Scientist: The target is the bacterial killer suppression protein HigA: MDVNFKSKKLKKVCESMKELQKNFGRQCARKIARRLEVLVSADNLEHVPHTPPERCHQLTQDKDELFAVDVEKQWRIIFIPDHNPIPRKKDGGIDKEKITSIVITDICEDYHR

The starting binder is a nanobody: EVQLVESGGGLVQPGGSLRLSCAASGFIFFLSGMSWVRQAPGKGLEWVSYISGLGDEINYADSVKGRFTISRDNSKNTLYLQMNSLRAEDTASYYCARLKGHRPDRSVWGQGTLVTVSS

Here is the predicted structure of the unmutated complex.
Amino acid sequence: MDVNFKSKKLKKVCESMKELQKNFGRQCARKIARRLEVLVSADNLEHVPHTPPERCHQLTQDKDELFAVDVEKQWRIIFIPDHNPIPRKKDGGIDKEKITSIVITDICEDYHR
Amino acid sequence: EVQLVESGGGLVQPGGSLRLSCAASGFIFFLSGMSWVRQAPGKGLEWVSYISGLGDEINYADSVKGRFTISRDNSKNTLYLQMNSLRAEDTASYYCARLKGHRPDRSVWGQGTLVTVSS
């Protein structure tokens, strides 16, 4: 998929392994880079694994446009579909097979947001 | 803008060696899987090799396995193909490609680099 970043700051943090290591430490940075590569290499959002280690999932219905992949126990990458309008199925759910572009909005600890 | 520029092709004898380079710009290179593909004169495209963004997953076509080595230098945004024990059937234009999904992204291919294996 096409992977963009919400801010210039977040883009700079993710533009190299060196920058990732500075911000998250060596081990977490490697896992972040691996998860970002999975997002980049996936044909569409349906192809992002729902199983460990990624555990890609949509957040609650009141935030049904938000998605997450796991990095490690408490860390996640948060993103949204980068489509206007966002493709939806007839039942109103997001059509993940048609999501080919996303925006990373945060890389954060899982103590709710 | 995404750009891929191949180099290092030339004329070589059978059994010889060449090293191809691909300079990348306009995207976050270390997060992208890369491939080499080739096209023999008057023939279709043939996938040659793949390397993951982090460089820890590598695959080869059976026709080149054991003779070709794909590598990358993420600090220089450069993809490489070391070609050893070259054969006449390796004669082709060689293209580096960024993957979009599980397929080479044909919209951003460069000019390619010609490899001719001939006596």

Where do they meet?

Colleague: Every structure and outcome here is computed, not measured. Numbering runs sequentially along each chain, without an antibody scheme. The site is largely helical. In the binder's CDR1, Ile28 touches target Phe5 and Glu15, Phe30 lies against target Glu15, Ser16, Met17 and Leu20, and Leu31 meets target Ala33 and Leu36.

In CDR2, the backbones of Gly53 and Leu54 hydrogen-bond to target Glu37, Leu54 rests on target Ala33 and Arg34, and Asp56 forms a salt bridge with that arginine. In CDR3, His102 hydrogen-bonds to target Asp43.

Scientist: Would the first trial, L31R/L54H, be expected to raise or lower binding?

Colleague: Lower it sharply, most likely. Both leucines cover target Ala33, and with polar replacements the binder has no reliable placement. That patch may need nonpolar partners, though the mutations' effects cannot be separated.

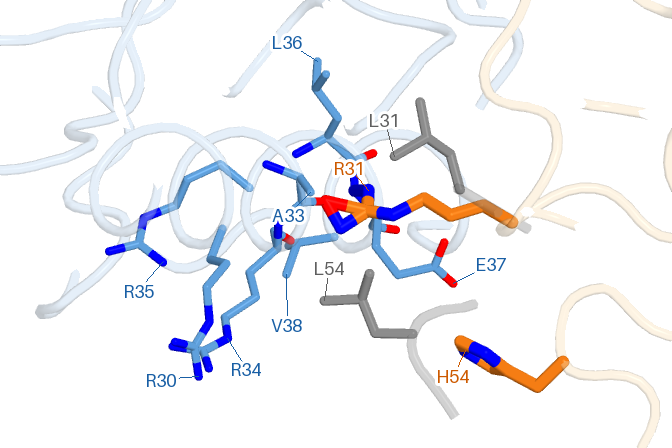
L31R/L54H near target Ala33, Arg34 and Leu36, with old side chains gray, new ones orange and target residues blue. Each close-up shows one of several predicted models, with close polar atoms joined by dashes; the text follows the consensus of the predictions, so the two can differ.

Scientist: Gain, loss or no change from G53K/D56W?

Colleague: A large predicted loss. No dependable pose emerges, so the new contacts are unknown. Tryptophan cannot replace the salt bridge to target Arg34, and lysine may crowd the backbone's approach to target Glu37.

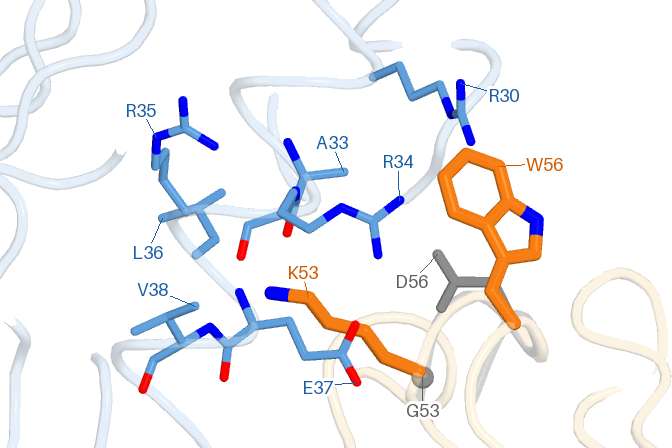
G53K/D56W laid onto the earlier pose, near target Arg34 and Glu37.

Scientist: Does the I28P variant bind more tightly than the starting design?

Colleague: No, about as tightly, by prediction. Proline keeps target Glu15 but loses Phe5. Small shifts elsewhere, including binder Phe30 reaching target Ala33, may compensate. The starting design stays.

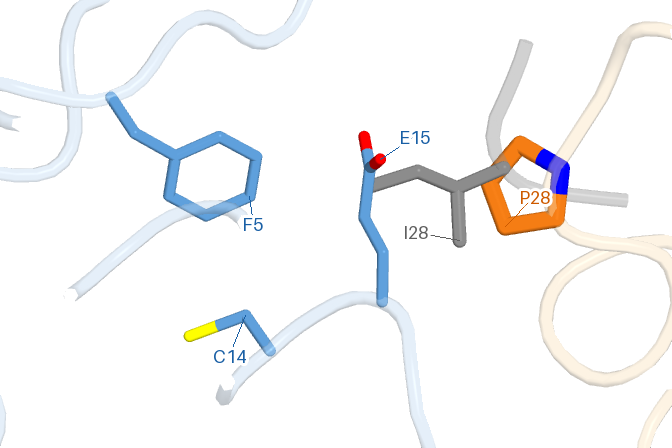
I28P beside target Phe5, Cys14 and Glu15.

Scientist: Say what L31I does to the interaction.

Colleague: It tightens the modelled interaction. Isoleucine retains target Ala33 and Leu36 and adds Glu37 and Val40. Branching nearer the backbone seems to fit this helix better, even though binder Leu54 loses its hydrogen bond to target Glu37. L31I is carried forward.

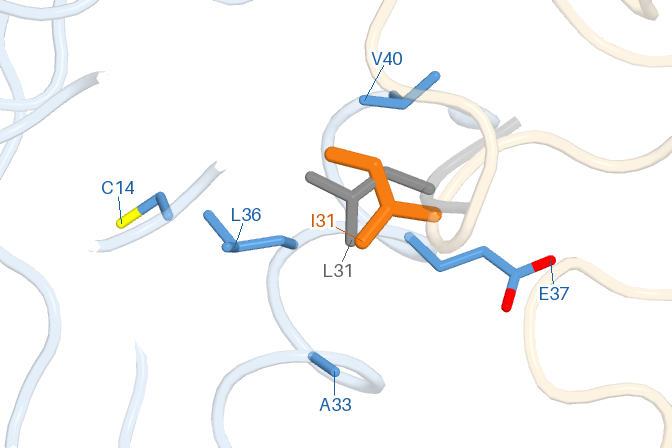
L31I among target Ala33, Leu36, Glu37 and Val40.

Scientist: Relative to the best design so far, should S52P/L54W raise or lower binding?

Colleague: Lower it greatly, the prediction says. Proline, like serine, only grazes target Glu37. Tryptophan trades leucine's contacts with target Arg30 and Arg34 for Met17 and Glu37, and binder Asp56 loses its salt bridge. The bulky ring or the rigid proline could be displacing CDR2.

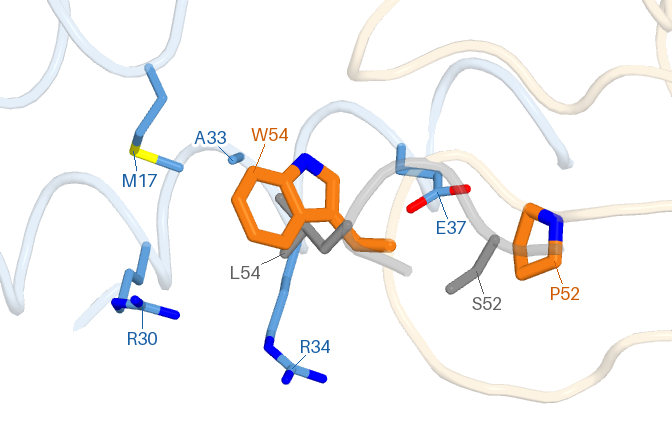
S52P/L54W with target Met17, Ala33, Arg34 and Glu37.

Scientist: Is G33L/G53N a gain, a loss or no change?

Colleague: A computed loss. Both new side chains press on target Glu37, and asparagine adds a hydrogen bond to the backbone of target Ala33. However, binder Ile31 loses its packing against both, so the new contacts may come at the expense of more useful ones.

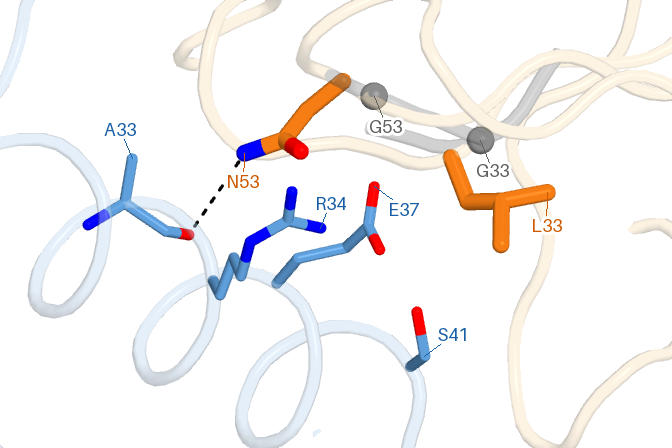
G33L/G53N near target Ala33, Glu37 and Ser41.

Scientist: Does S52H/G101R bind more tightly than the best design so far?

Colleague: No, it is predicted to bind less tightly. Histidine skims target Glu37 as serine does, while arginine keeps only glycine's faint contact with target Asp43. Binder Lys100 and His102 actually gain contacts, so the interface offers no clear explanation.

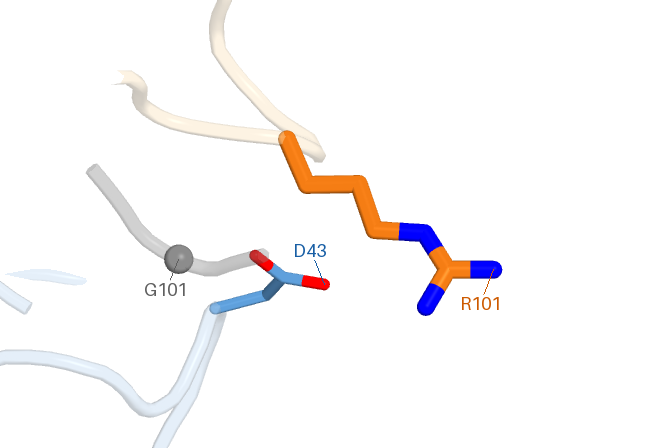
G101R near target Asp43, with the old binder laid onto the new pose.

Scientist: What does G33L/R106L do to the interaction?

Colleague: It tightens it in the model, and both mutations are kept. Binder Leu33 rests against target Glu37, which glycine scarcely reaches, while position 106 has no lasting contact before or after. The added packing is a plausible cause, though neither mutation is tested alone. It also suggests that G53N was the liability in the earlier pairing.

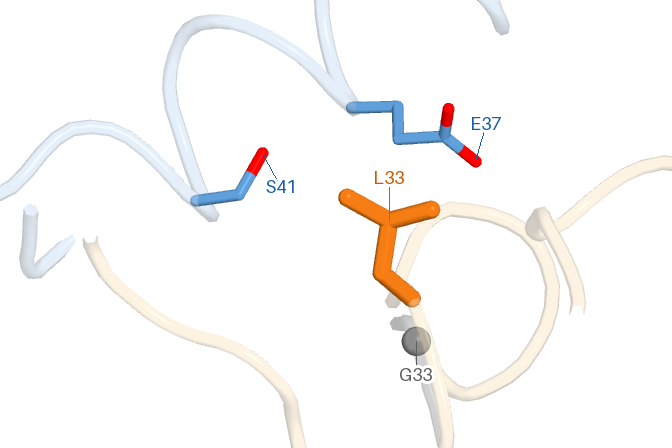
G33L beside target Glu37 and Ser41.

Scientist: Would you expect S32Y/H102T to raise or lower binding?

Colleague: Neither; predicted binding stays about level. Tyrosine leans on target Val40, which serine only brushes, but binder Ile31 loses target Ala33. Neither histidine nor threonine holds the target steadily in this design. The pair is not kept.

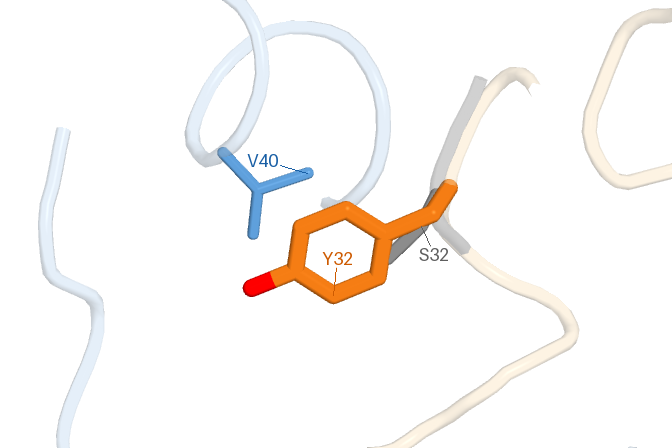
S32Y beside target Val40.

Scientist: Gain, loss or no change from H102T alone?

Colleague: No notable change is predicted. The histidine's initial bonds to target Asp43 are already absent, so threonine presumably has little to disrupt.

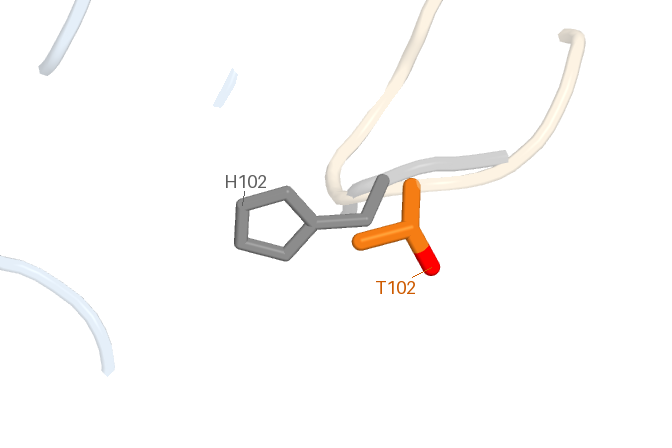
H102T, with no target residue close enough to draw.

Scientist: And does S32Y alone bind more tightly?

Colleague: No, about equally in the model. Again tyrosine gains target Val40 while binder Ile31 loses target Ala33, perhaps an even trade. Neither single mutation is carried forward.

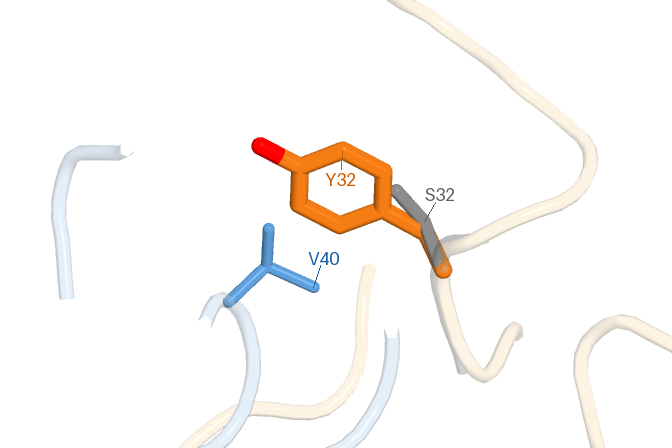
S32Y with target Val40.

Scientist: Tell me what F30H/S32N does to the interaction.

Colleague: It is predicted to tighten it. Phenylalanine spreads across target Cys14 through Met17, Leu20 and Ala33. Histidine packs against just Ser16, but hydrogen-bonds to the target backbone at Cys14 and Ser16, which may suit this edge better than a nonpolar ring. Asparagine, like serine, hardly meets target Glu37 and Val40, yet could also contribute. Both join the best design so far.

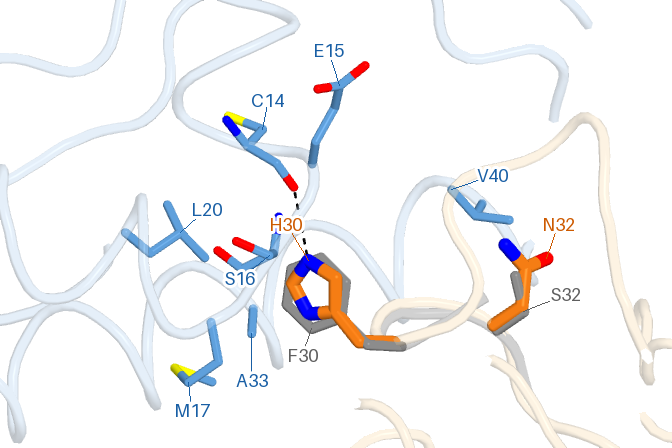
F30H/S32N with target Cys14, Ser16, Met17 and Val40.

Scientist: Is N32Y/P104I likely to raise or lower binding?

Colleague: The prediction is that it lowers it. Tyrosine settles on target Val40, and binder position 104 still has no steady contact. Binder Lys100 gains a salt bridge to target Asp2, but binder Arg103 loses the one it now makes with target Asp43. Binder His30 also loses its bond to target Ser16, and binder Ile31 leaves target Ala33. Those losses probably outweigh the gains.

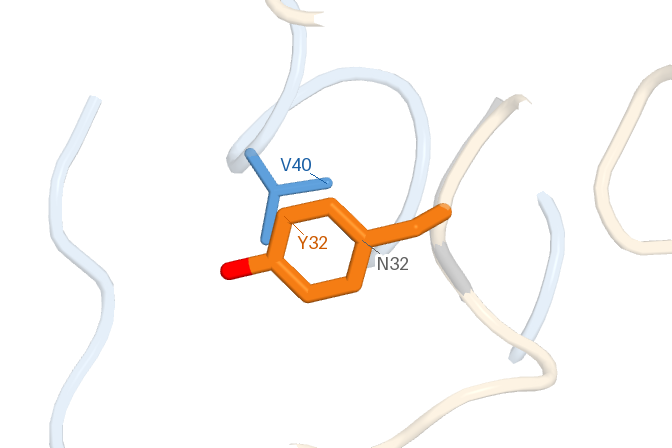
N32Y next to target Val40.

Scientist: Gain, loss or no change with K100T/S107D?

Colleague: A large computed loss. Lysine and threonine both merely skirt target Val40, Ser41 and Asp43, and binder position 107 makes no stable contact either way. But binder Arg103 loses its salt bridge. Removing a positive charge and adding a negative one may make CDR3 a poorer partner for the target's acidic Asp2 and Asp43.

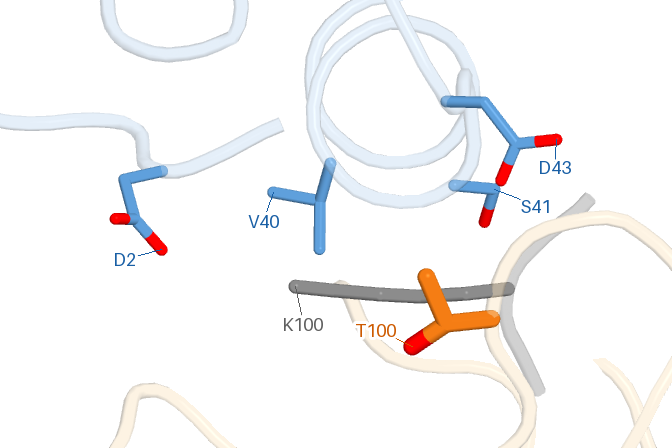
K100T near target Asp2, Val40, Ser41 and Asp43.

Scientist: Does N32S/R103H bind more tightly than the best design so far?

Colleague: No, less tightly, as modelled. Serine has the same marginal contacts as asparagine, while histidine, shorter than arginine and mostly neutral, gives up the salt bridge to target Asp43. That is a likely cause, although N32S may share the responsibility.

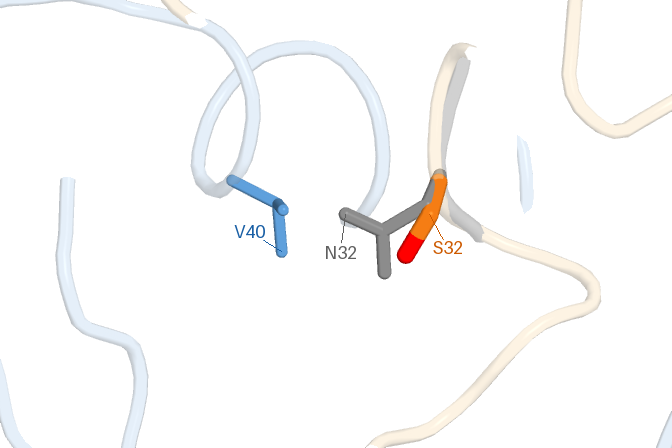
N32S near target Val40.

Scientist: What does N32L do to the interaction?

Colleague: It loosens the predicted interaction greatly, leaving no trustworthy pose. Asparagine's slight contacts with target Glu37 and Val40 do not explain this. Nor does size alone, since tyrosine is tolerated here in an earlier design. Leucine may upset the shape of CDR1.

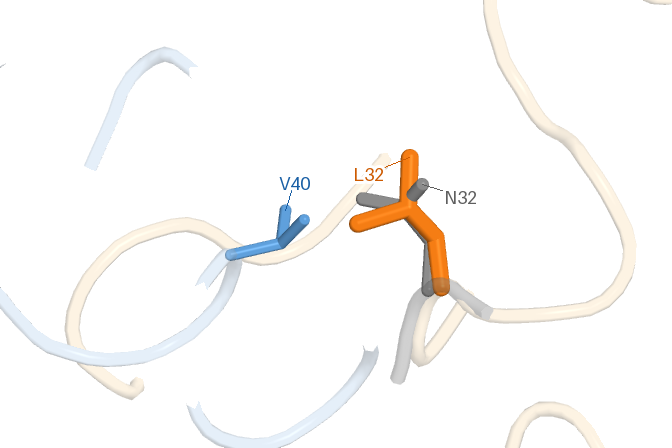
N32L with target Val40.

Scientist: Should L33F/S52Q raise or lower binding?

Colleague: Lower it, by prediction. Phenylalanine lies on target Glu37 as leucine does, and glutamine adds packing and a hydrogen bond there that serine lacks. Binder Ile31 and Leu54 gain contacts too, so the contacts do not account for the decline. Larger side chains might introduce strain.

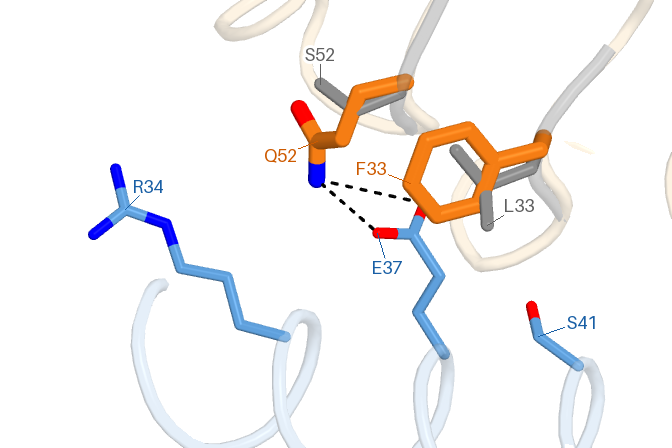
L33F/S52Q near target Arg34, Glu37 and Ser41.

Scientist: Which design is best overall?

Colleague: The one carrying F30H/L31I/S32N/G33L/R106L. It is predicted to bind far better than the start, with a confidently modelled interface. Its sequence is: EVQLVESGGGLVQPGGSLRLSCAASGFIFHINLMSWVRQAPGKGLEWVSYISGLGDEINYADSVKGRFTISRDNSKNTLYLQMNSLRAEDTASYYCARLKGHRPDLSVWGQGTLVTVSS

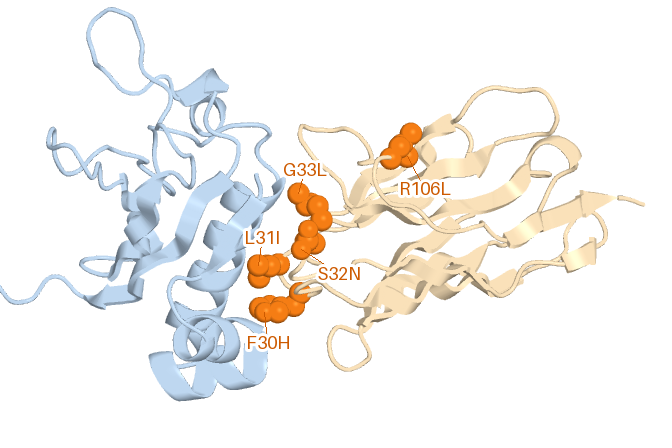
The whole final complex, with the target pale blue, the binder pale orange and side chains that differ from the start as orange spheres.

Scientist: So what does this target want from a binder?

Colleague: In CDR1, the predictions favor aliphatic side chains against the helix: Ile31 on target Ala33, Leu36 and Val40, and Leu33 on target Glu37. They also favor His30, bonding to the target backbone at Cys14 and Ser16, together with Asn32. Binder Ile28 covers target Phe5, Cys14 and Glu15, though proline is tolerated there. Only L31I is shown to help by itself.

In CDR2, they favor a small Gly53 whose backbone bonds to target Glu37, with nonpolar Leu54 and acidic Asp56 at target Arg34. In CDR3, Gly101 bonds backbone to backbone with target Ser41, and positively charged Arg103 pairs with target Asp43.

They argue against leucine at binder position 32. On the less certain evidence of paired mutations, they also disfavor arginine at 31, bulkier residues at 52 to 54, a more negative CDR3, and giving up either salt bridge.